# Side-chain swaps in a minibinder against a NifU-like protein

The target was a NifU-like protein from Mycoplasmatota.

Target sequence: MNYSNALIRRQIIIDYYQNPKNFIKEPISDPNYKVIKTKSDSCADQFDLYLLIKDDLLVDLKFSGSGCIISQTTFDFLSKYLINKKLDEVKKLLSAYLEFIFKDVKNPLLAEEFDIFSSVHMQSNRIICATINAKALNEYLTKE

Starting binder sequence: SREEREEIAEEIFQAFIDFSFDFMHALKKATGDSEEGRELRLEVNEEFARLGRRLADILDAFVEAN

All structures and binding effects described here were predicted by computer rather than measured.

## 1. Glu6Ala + Glu10Gln + Ile17Ala

With these three swaps in the binder's first helix, predicted binding was much weaker, and no reliable pose emerged. Glu6 and Glu10 had formed salt bridges with target Arg10, and Glu10 also with Arg9. Ile17 had rested against target Ile69, Ile70 and Arg126. Losing negative charge and hydrophobic bulk could both have mattered. The starting design remained the template, the best design so far.

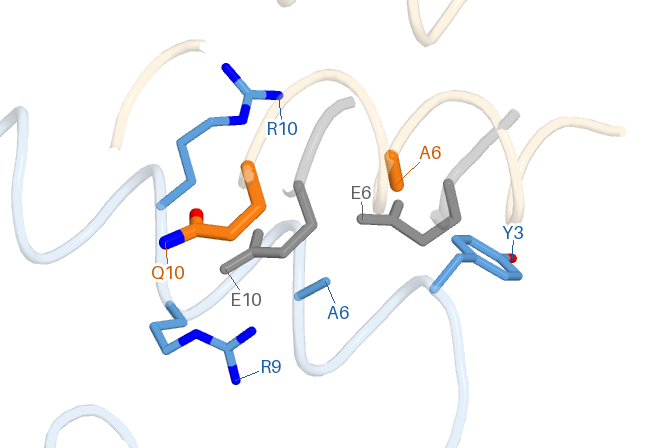
Glu10Gln and Glu6Ala near target Ala6, Arg9 and Arg10, with old side chains in gray, new ones in orange and target residues in blue. The close-ups each come from a single predicted structure, whose polar contacts are dashed; some don't hold up in repeat predictions, and the text doesn't count them.

## 2. Phe13Tyr

This first-helix swap was expected to hurt binding and was dropped. Phe13 had packed against target Arg10 and Ile14. Tyrosine adds a hydroxyl that needs room and a polar partner, but the variant's placement was too uncertain to show whether it lacked either.

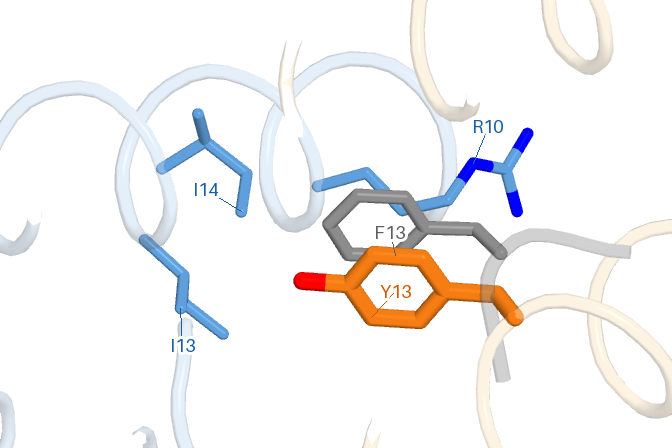
Phe13Tyr beside target Arg10, Ile13 and Ile14.

## 3. Asn45Trp + Asp60Tyr

The modelled interface deteriorated sharply with these second-helix swaps, leaving no dependable pose. Asn45 had hydrogen-bonded to target Tyr17. Asp60 had touched target Leu7, paired with Arg10 and hydrogen-bonded to Gln11. Large rings may have fitted poorly where small polar groups had served, and the template was retained.

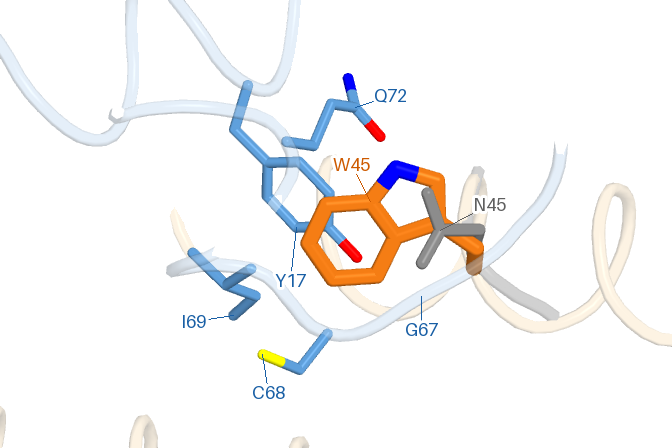
Asn45Trp near target Tyr17, Ile69 and Gln72, overlaid on the template's pose.

## 4. Arg50Asp

Predicted binding was stronger with this second-helix swap, and the variant became the template. Arg50 had only grazed target Gln18, whereas the shorter aspartate hydrogen-bonded to it. A carboxylate is a good acceptor for a glutamine amide, which may explain the gain. Contacts also shifted elsewhere: binder Arg38 gained a salt bridge to target Glu26, while binder Ile17 lost touch with target Ile69.

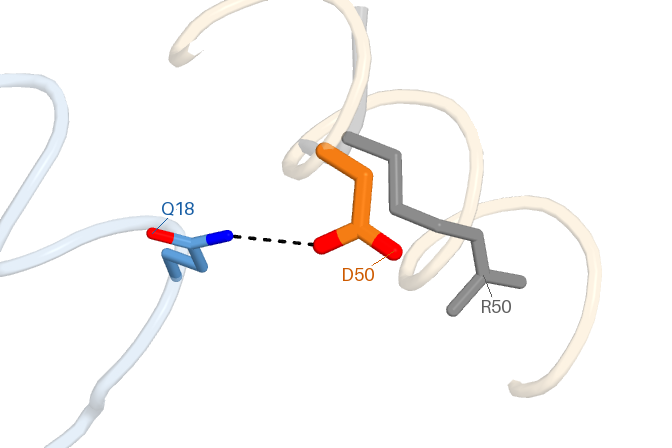
Arg50Asp beside target Gln18.

## 5. Ser20Asp + Lys28Leu + Phe48Leu

The modelled interface improved, and all three swaps were carried forward. In the first helix, Ser20 had simply touched target Ile69. Asp20 kept that contact and added hydrogen bonds to target Tyr17 and the Ile69 backbone. Leu28 exchanged lysine's hydrogen bond to target Gln46 for packing against the loop residues Ala44 and Ser66.

In the second helix, Phe48 had lain against target Tyr17 and Ile69, while Leu48 only brushed Tyr17. The smaller residue may have made room for Asp20, but no swap could be credited alone.

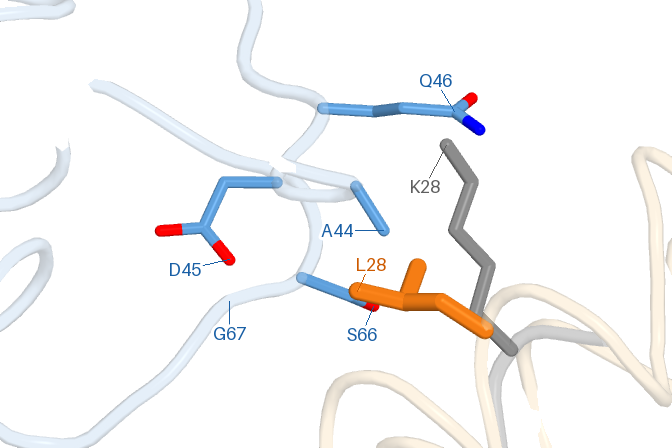
Lys28Leu among target Ala44, Gln46 and Ser66.

## 6. Phe13Tyr

On the updated template, this swap made predicted binding far weaker and was discarded. Phe13 had still been lying against target Arg10 and Ile14, and the tyrosine variant found no trustworthy pose. The changes elsewhere had not made the hydroxyl acceptable.

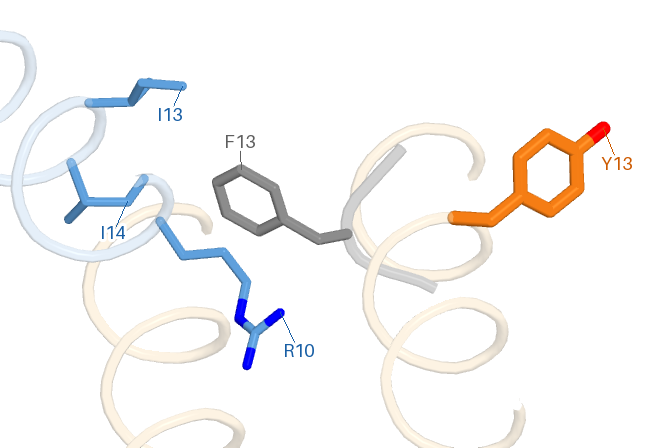
Phe13Tyr near target Arg10, Ile13 and Ile14, overlaid on the template's pose.

## 7. Gln14Asn + Ala56Ile

Predicted binding was essentially unchanged, so the template stayed. In the first helix, Asn14 still hydrogen-bonded to target Arg126 but lacked the backbone hydrogen bond seen with glutamine. In the second, Ile56 packed against target Arg10, Gln11 and Ile14, a surface that alanine had hardly reached. Binder Asp57 lost its hydrogen bond to target Gln11, so gains and losses may have cancelled.

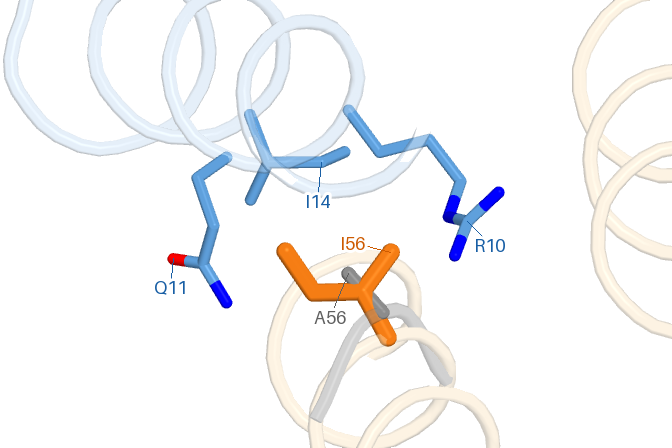
Ala56Ile beside target Arg10, Gln11 and Ile14.

## 8. Lys29Arg + Ala56Ile

This pair was expected to help binding and was adopted into the template. Ile56 again filled the space beside target Arg10, Gln11 and Ile14, and again the Asp57 hydrogen bond disappeared. In the first helix, Lys29 had made no lasting contact, and Arg29 only skimmed target Ala44. Isoleucine's added nonpolar surface was the more visible change, but variant 7 had it too without benefit, so the gain could be assigned only to the pair.

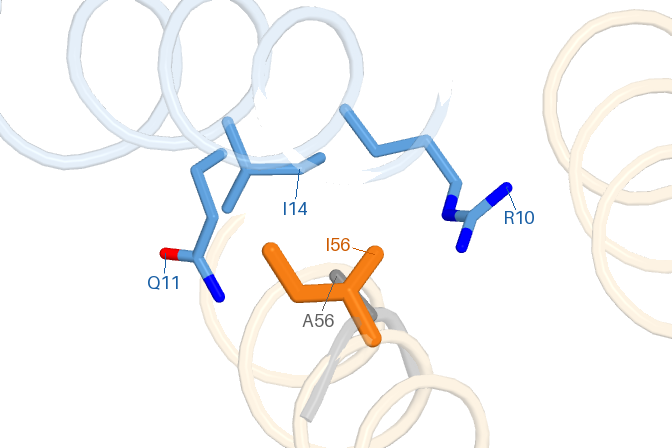
Ala56Ile with target Arg10, Gln11 and Ile14.

## 9. Phe13Tyr + Phe21His + Asp60Glu

These swaps left predicted binding about level and were not kept. Tyr13 touched target Arg10 but lost phenylalanine's contacts with Ile13 and Ile14. Further along the first helix, the smaller, more polar His21 held on to target Cys68 but not Asn125 or Cys129. Glu60 kept target Leu7 and Gln11 while giving up the Arg10 salt bridge. The contacts did not explain why these losses cost so little.

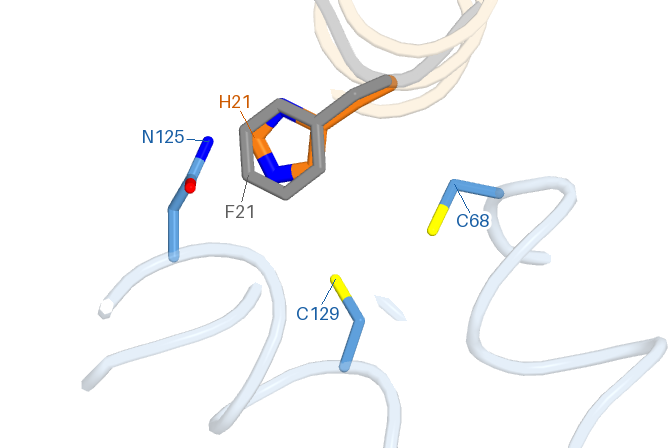
Phe21His near target Cys68, Asn125 and Cys129.

## 10. Phe13Tyr + Gln14Asn + Phe21His

The modelled interface neither improved nor deteriorated appreciably, and the template stood. Tyr13 again touched only target Arg10, and His21 only target Cys68, while Asn14 preserved glutamine's hydrogen bonding to target Arg126. Both variants that tolerated Tyr13 contained His21, hinting that a smaller ring two turns along the helix helped accommodate it.

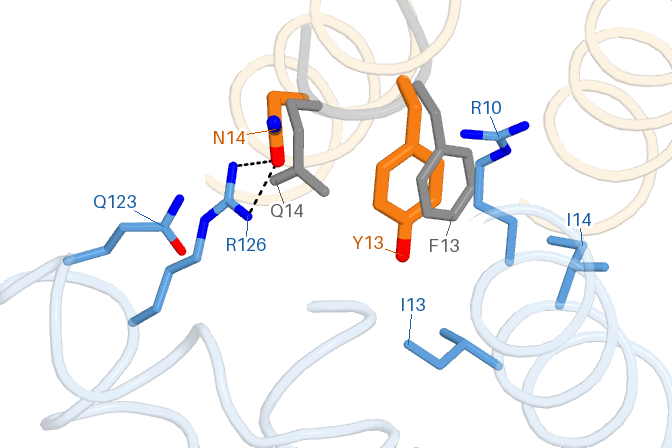
Phe13Tyr and Gln14Asn near target Arg10, Ile13, Ile14 and Arg126.

## 11. Phe13Tyr

Predicted binding was much weaker with this swap alone, and it was rejected. Phe13's packing against target Arg10, Ile13 and Ile14 gave way to an uncertain pose. Since variants 9 and 10 shared this template, tyrosine's effect appeared to depend on the swaps accompanying it.

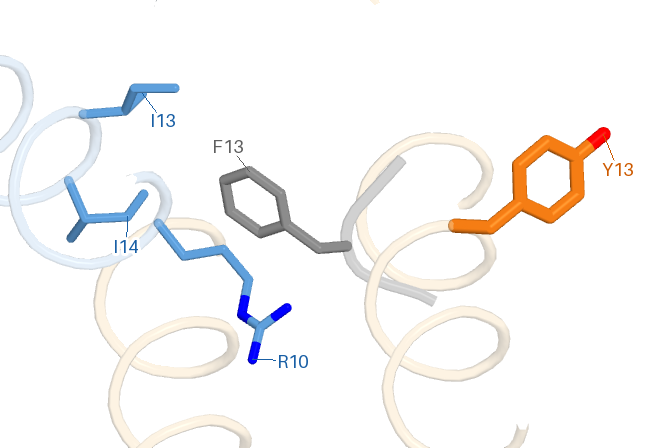
Phe13Tyr by target Arg10, Ile13 and Ile14, overlaid on the template's pose.

## 12. Gln14Asn + Asp60Glu

Little change in binding was expected from this pair, which was set aside. Asn14 maintained the hydrogen bonding to target Arg126. Glu60 still touched target Leu7 but lost aspartate's links to Arg10 and Gln11. Those links therefore seemed dispensable, at least while a negative charge remained at this position.

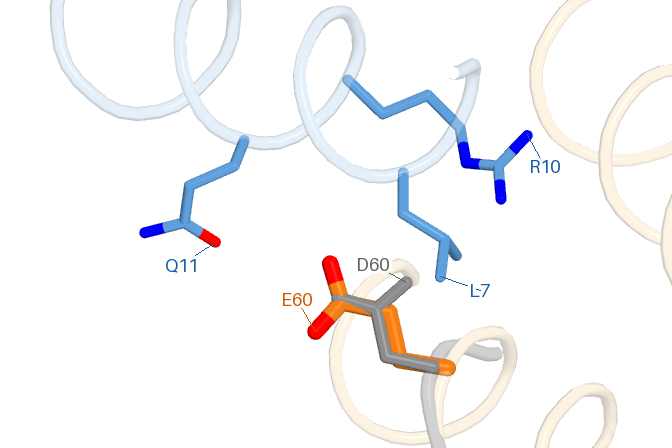
Asp60Glu near target Leu7, Arg10 and Gln11.

## 13. Glu10Tyr + Met24Leu + Asp60Trp

The modelled interface deteriorated severely, with no credible pose, and the template was kept. Glu10 had paired with target Arg9 and Arg10, and Asp60 with Arg10, so the aromatic replacements stripped negative charge from a positive patch. In the first helix, flexible Met24 had lain on target Gly67 and Cys68, where branched leucine might have fitted differently. Charge loss was a plausible cause but was not isolated.

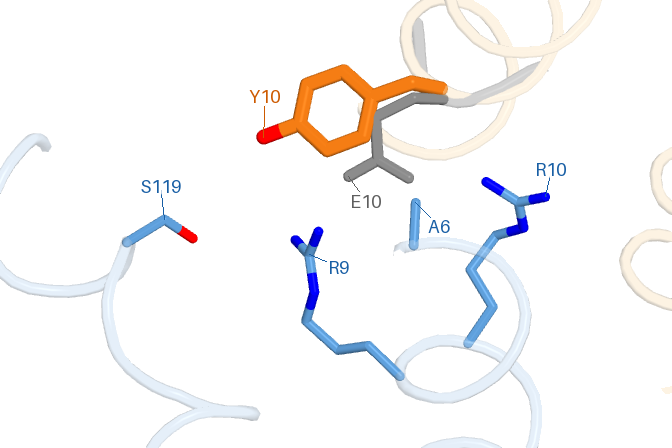
Glu10Tyr near target Ala6, Arg9 and Arg10, overlaid on the template's pose.

## 14. Asp20Glu

Lengthening this first-helix acid weakened predicted binding, so aspartate stayed. Glu20 kept the hydrogen bonds to target Tyr17 and the Ile69 backbone, and even reached Cys68. However, binder Met24 lost its packing on target Gly67 and Cys68, and binder Gln14 lost its backbone hydrogen bond with target Arg126. The extra methylene probably preserved the local bonds at the expense of the helix's wider fit.

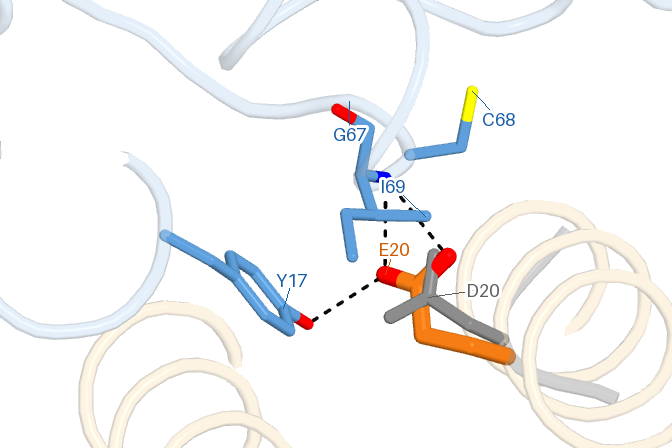
Asp20Glu among target Tyr17, Gly67, Cys68 and Ile69.

## 15. Leu28Phe + Glu46Lys + Leu48Ile

Together these swaps were expected to hurt binding greatly, and none was retained. Phe28 touched target Ala44 and Gln46 but lost Ser66. In the second helix, Glu46 had formed a salt bridge with target Lys25, whereas Lys46 made no stable contact, as might be expected of like charges. Ile48 grazed target Ile69 instead of Tyr17. Binder Asp20 also lost its hold on target Tyr17, suggesting that the disturbance had spread.

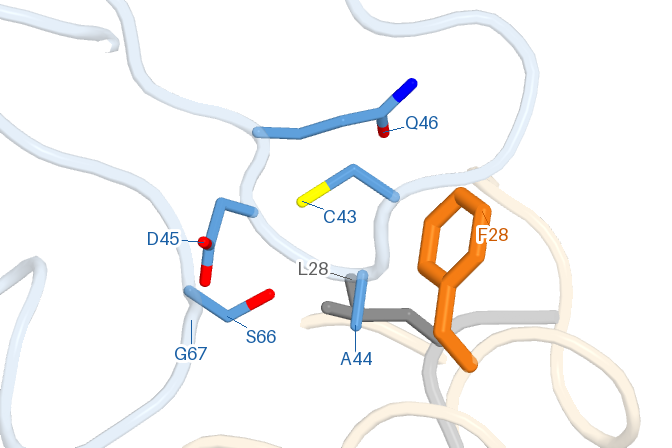
Leu28Phe near target Ala44, Gln46 and Ser66.

## 16. Phe13Asp + Asp20Lys + Glu46Ser

Predicted binding was far weaker, the pose was unresolved, and the template remained. Asp13 put a charge where phenylalanine had covered target Ile13 and Ile14. Lys20 could not accept the hydrogen bonds that aspartate had made with target Tyr17 and the Ile69 backbone. Ser46 lacked the charge to pair with target Lys25. Any of these could have contributed.

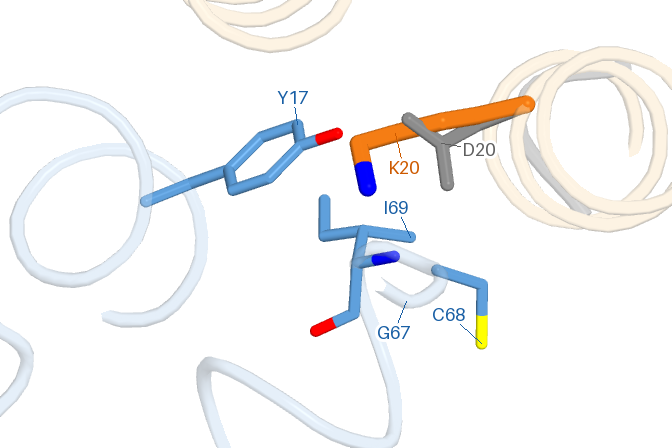
Asp20Lys near target Tyr17, Cys68 and Ile69, overlaid on the template's pose.

## 17. Arg2Lys + Phe16Leu + Asp18Glu

The modelled interface deteriorated with these first-helix swaps, which were not adopted. Lys2 lost arginine's faint contact with target Leu7, and Leu16 lost phenylalanine's light touch on target Ile14 and Ile69. Glu18 kept the salt bridge to target Arg126. Elsewhere, binder Phe13 slipped off target Ile14, so Phe16 may have supported its neighbour, though the cause remained unclear.

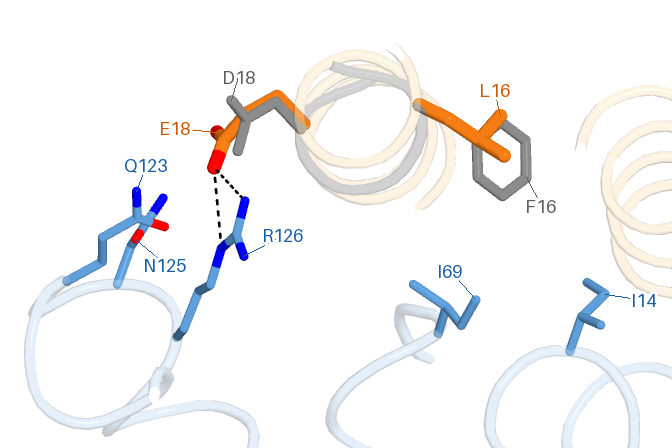
Asp18Glu and Phe16Leu near target Ile14, Ile69 and Arg126.

## The final design and the target's preferences

Variant 8 was the best design overall, carrying Ser20Asp + Lys28Leu + Lys29Arg + Phe48Leu + Arg50Asp + Ala56Ile. Its predicted binding was much stronger than that of the starting design, and its interface was modelled with confidence.

Final binder sequence: SREEREEIAEEIFQAFIDFDFDFMHALLRATGDSEEGRELRLEVNEELADLGRRLIDILDAFVEAN

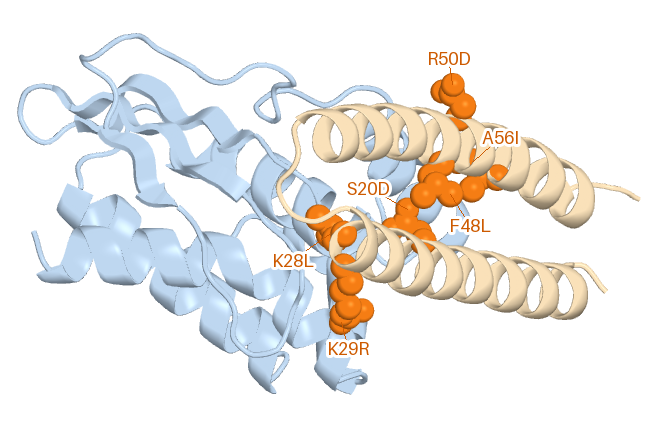
The final complex, with the target in pale blue, the binder in pale orange and the side chains that differ from the start as orange spheres.

The predictions favored acidic binder residues opposite the target's positive charges: positions 6, 10 and 60 around Arg9 and Arg10, position 18 at Arg126, and position 46 at Lys25. They also favored short hydrogen-bond acceptors, with Asp20 facing target Tyr17 and the Ile69 backbone, and Asp50 facing target Gln18. Binder Arg38 and Arg53, never varied, paired with target Glu26 and Asp15.

Nonpolar side chains carried much of the remaining modelled interface. Binder Phe13 and Ile56 covered the target helix around Ile14, Ile17 met target Ile69 and Ile70, and Phe21, Met24 and Leu28 lay along the target loops around Cys68 and Ala44. Asn14, Glu60 and His21 were tolerated in combinations but brought no predicted gain.

The clearest swaps to avoid, according to the predictions, were Phe13Tyr on its own and Asp20Glu. Variants that removed or reversed the negative charge at binder positions 6, 10, 20, 46 or 60 also fared badly, although each carried other swaps that could have shared the blame.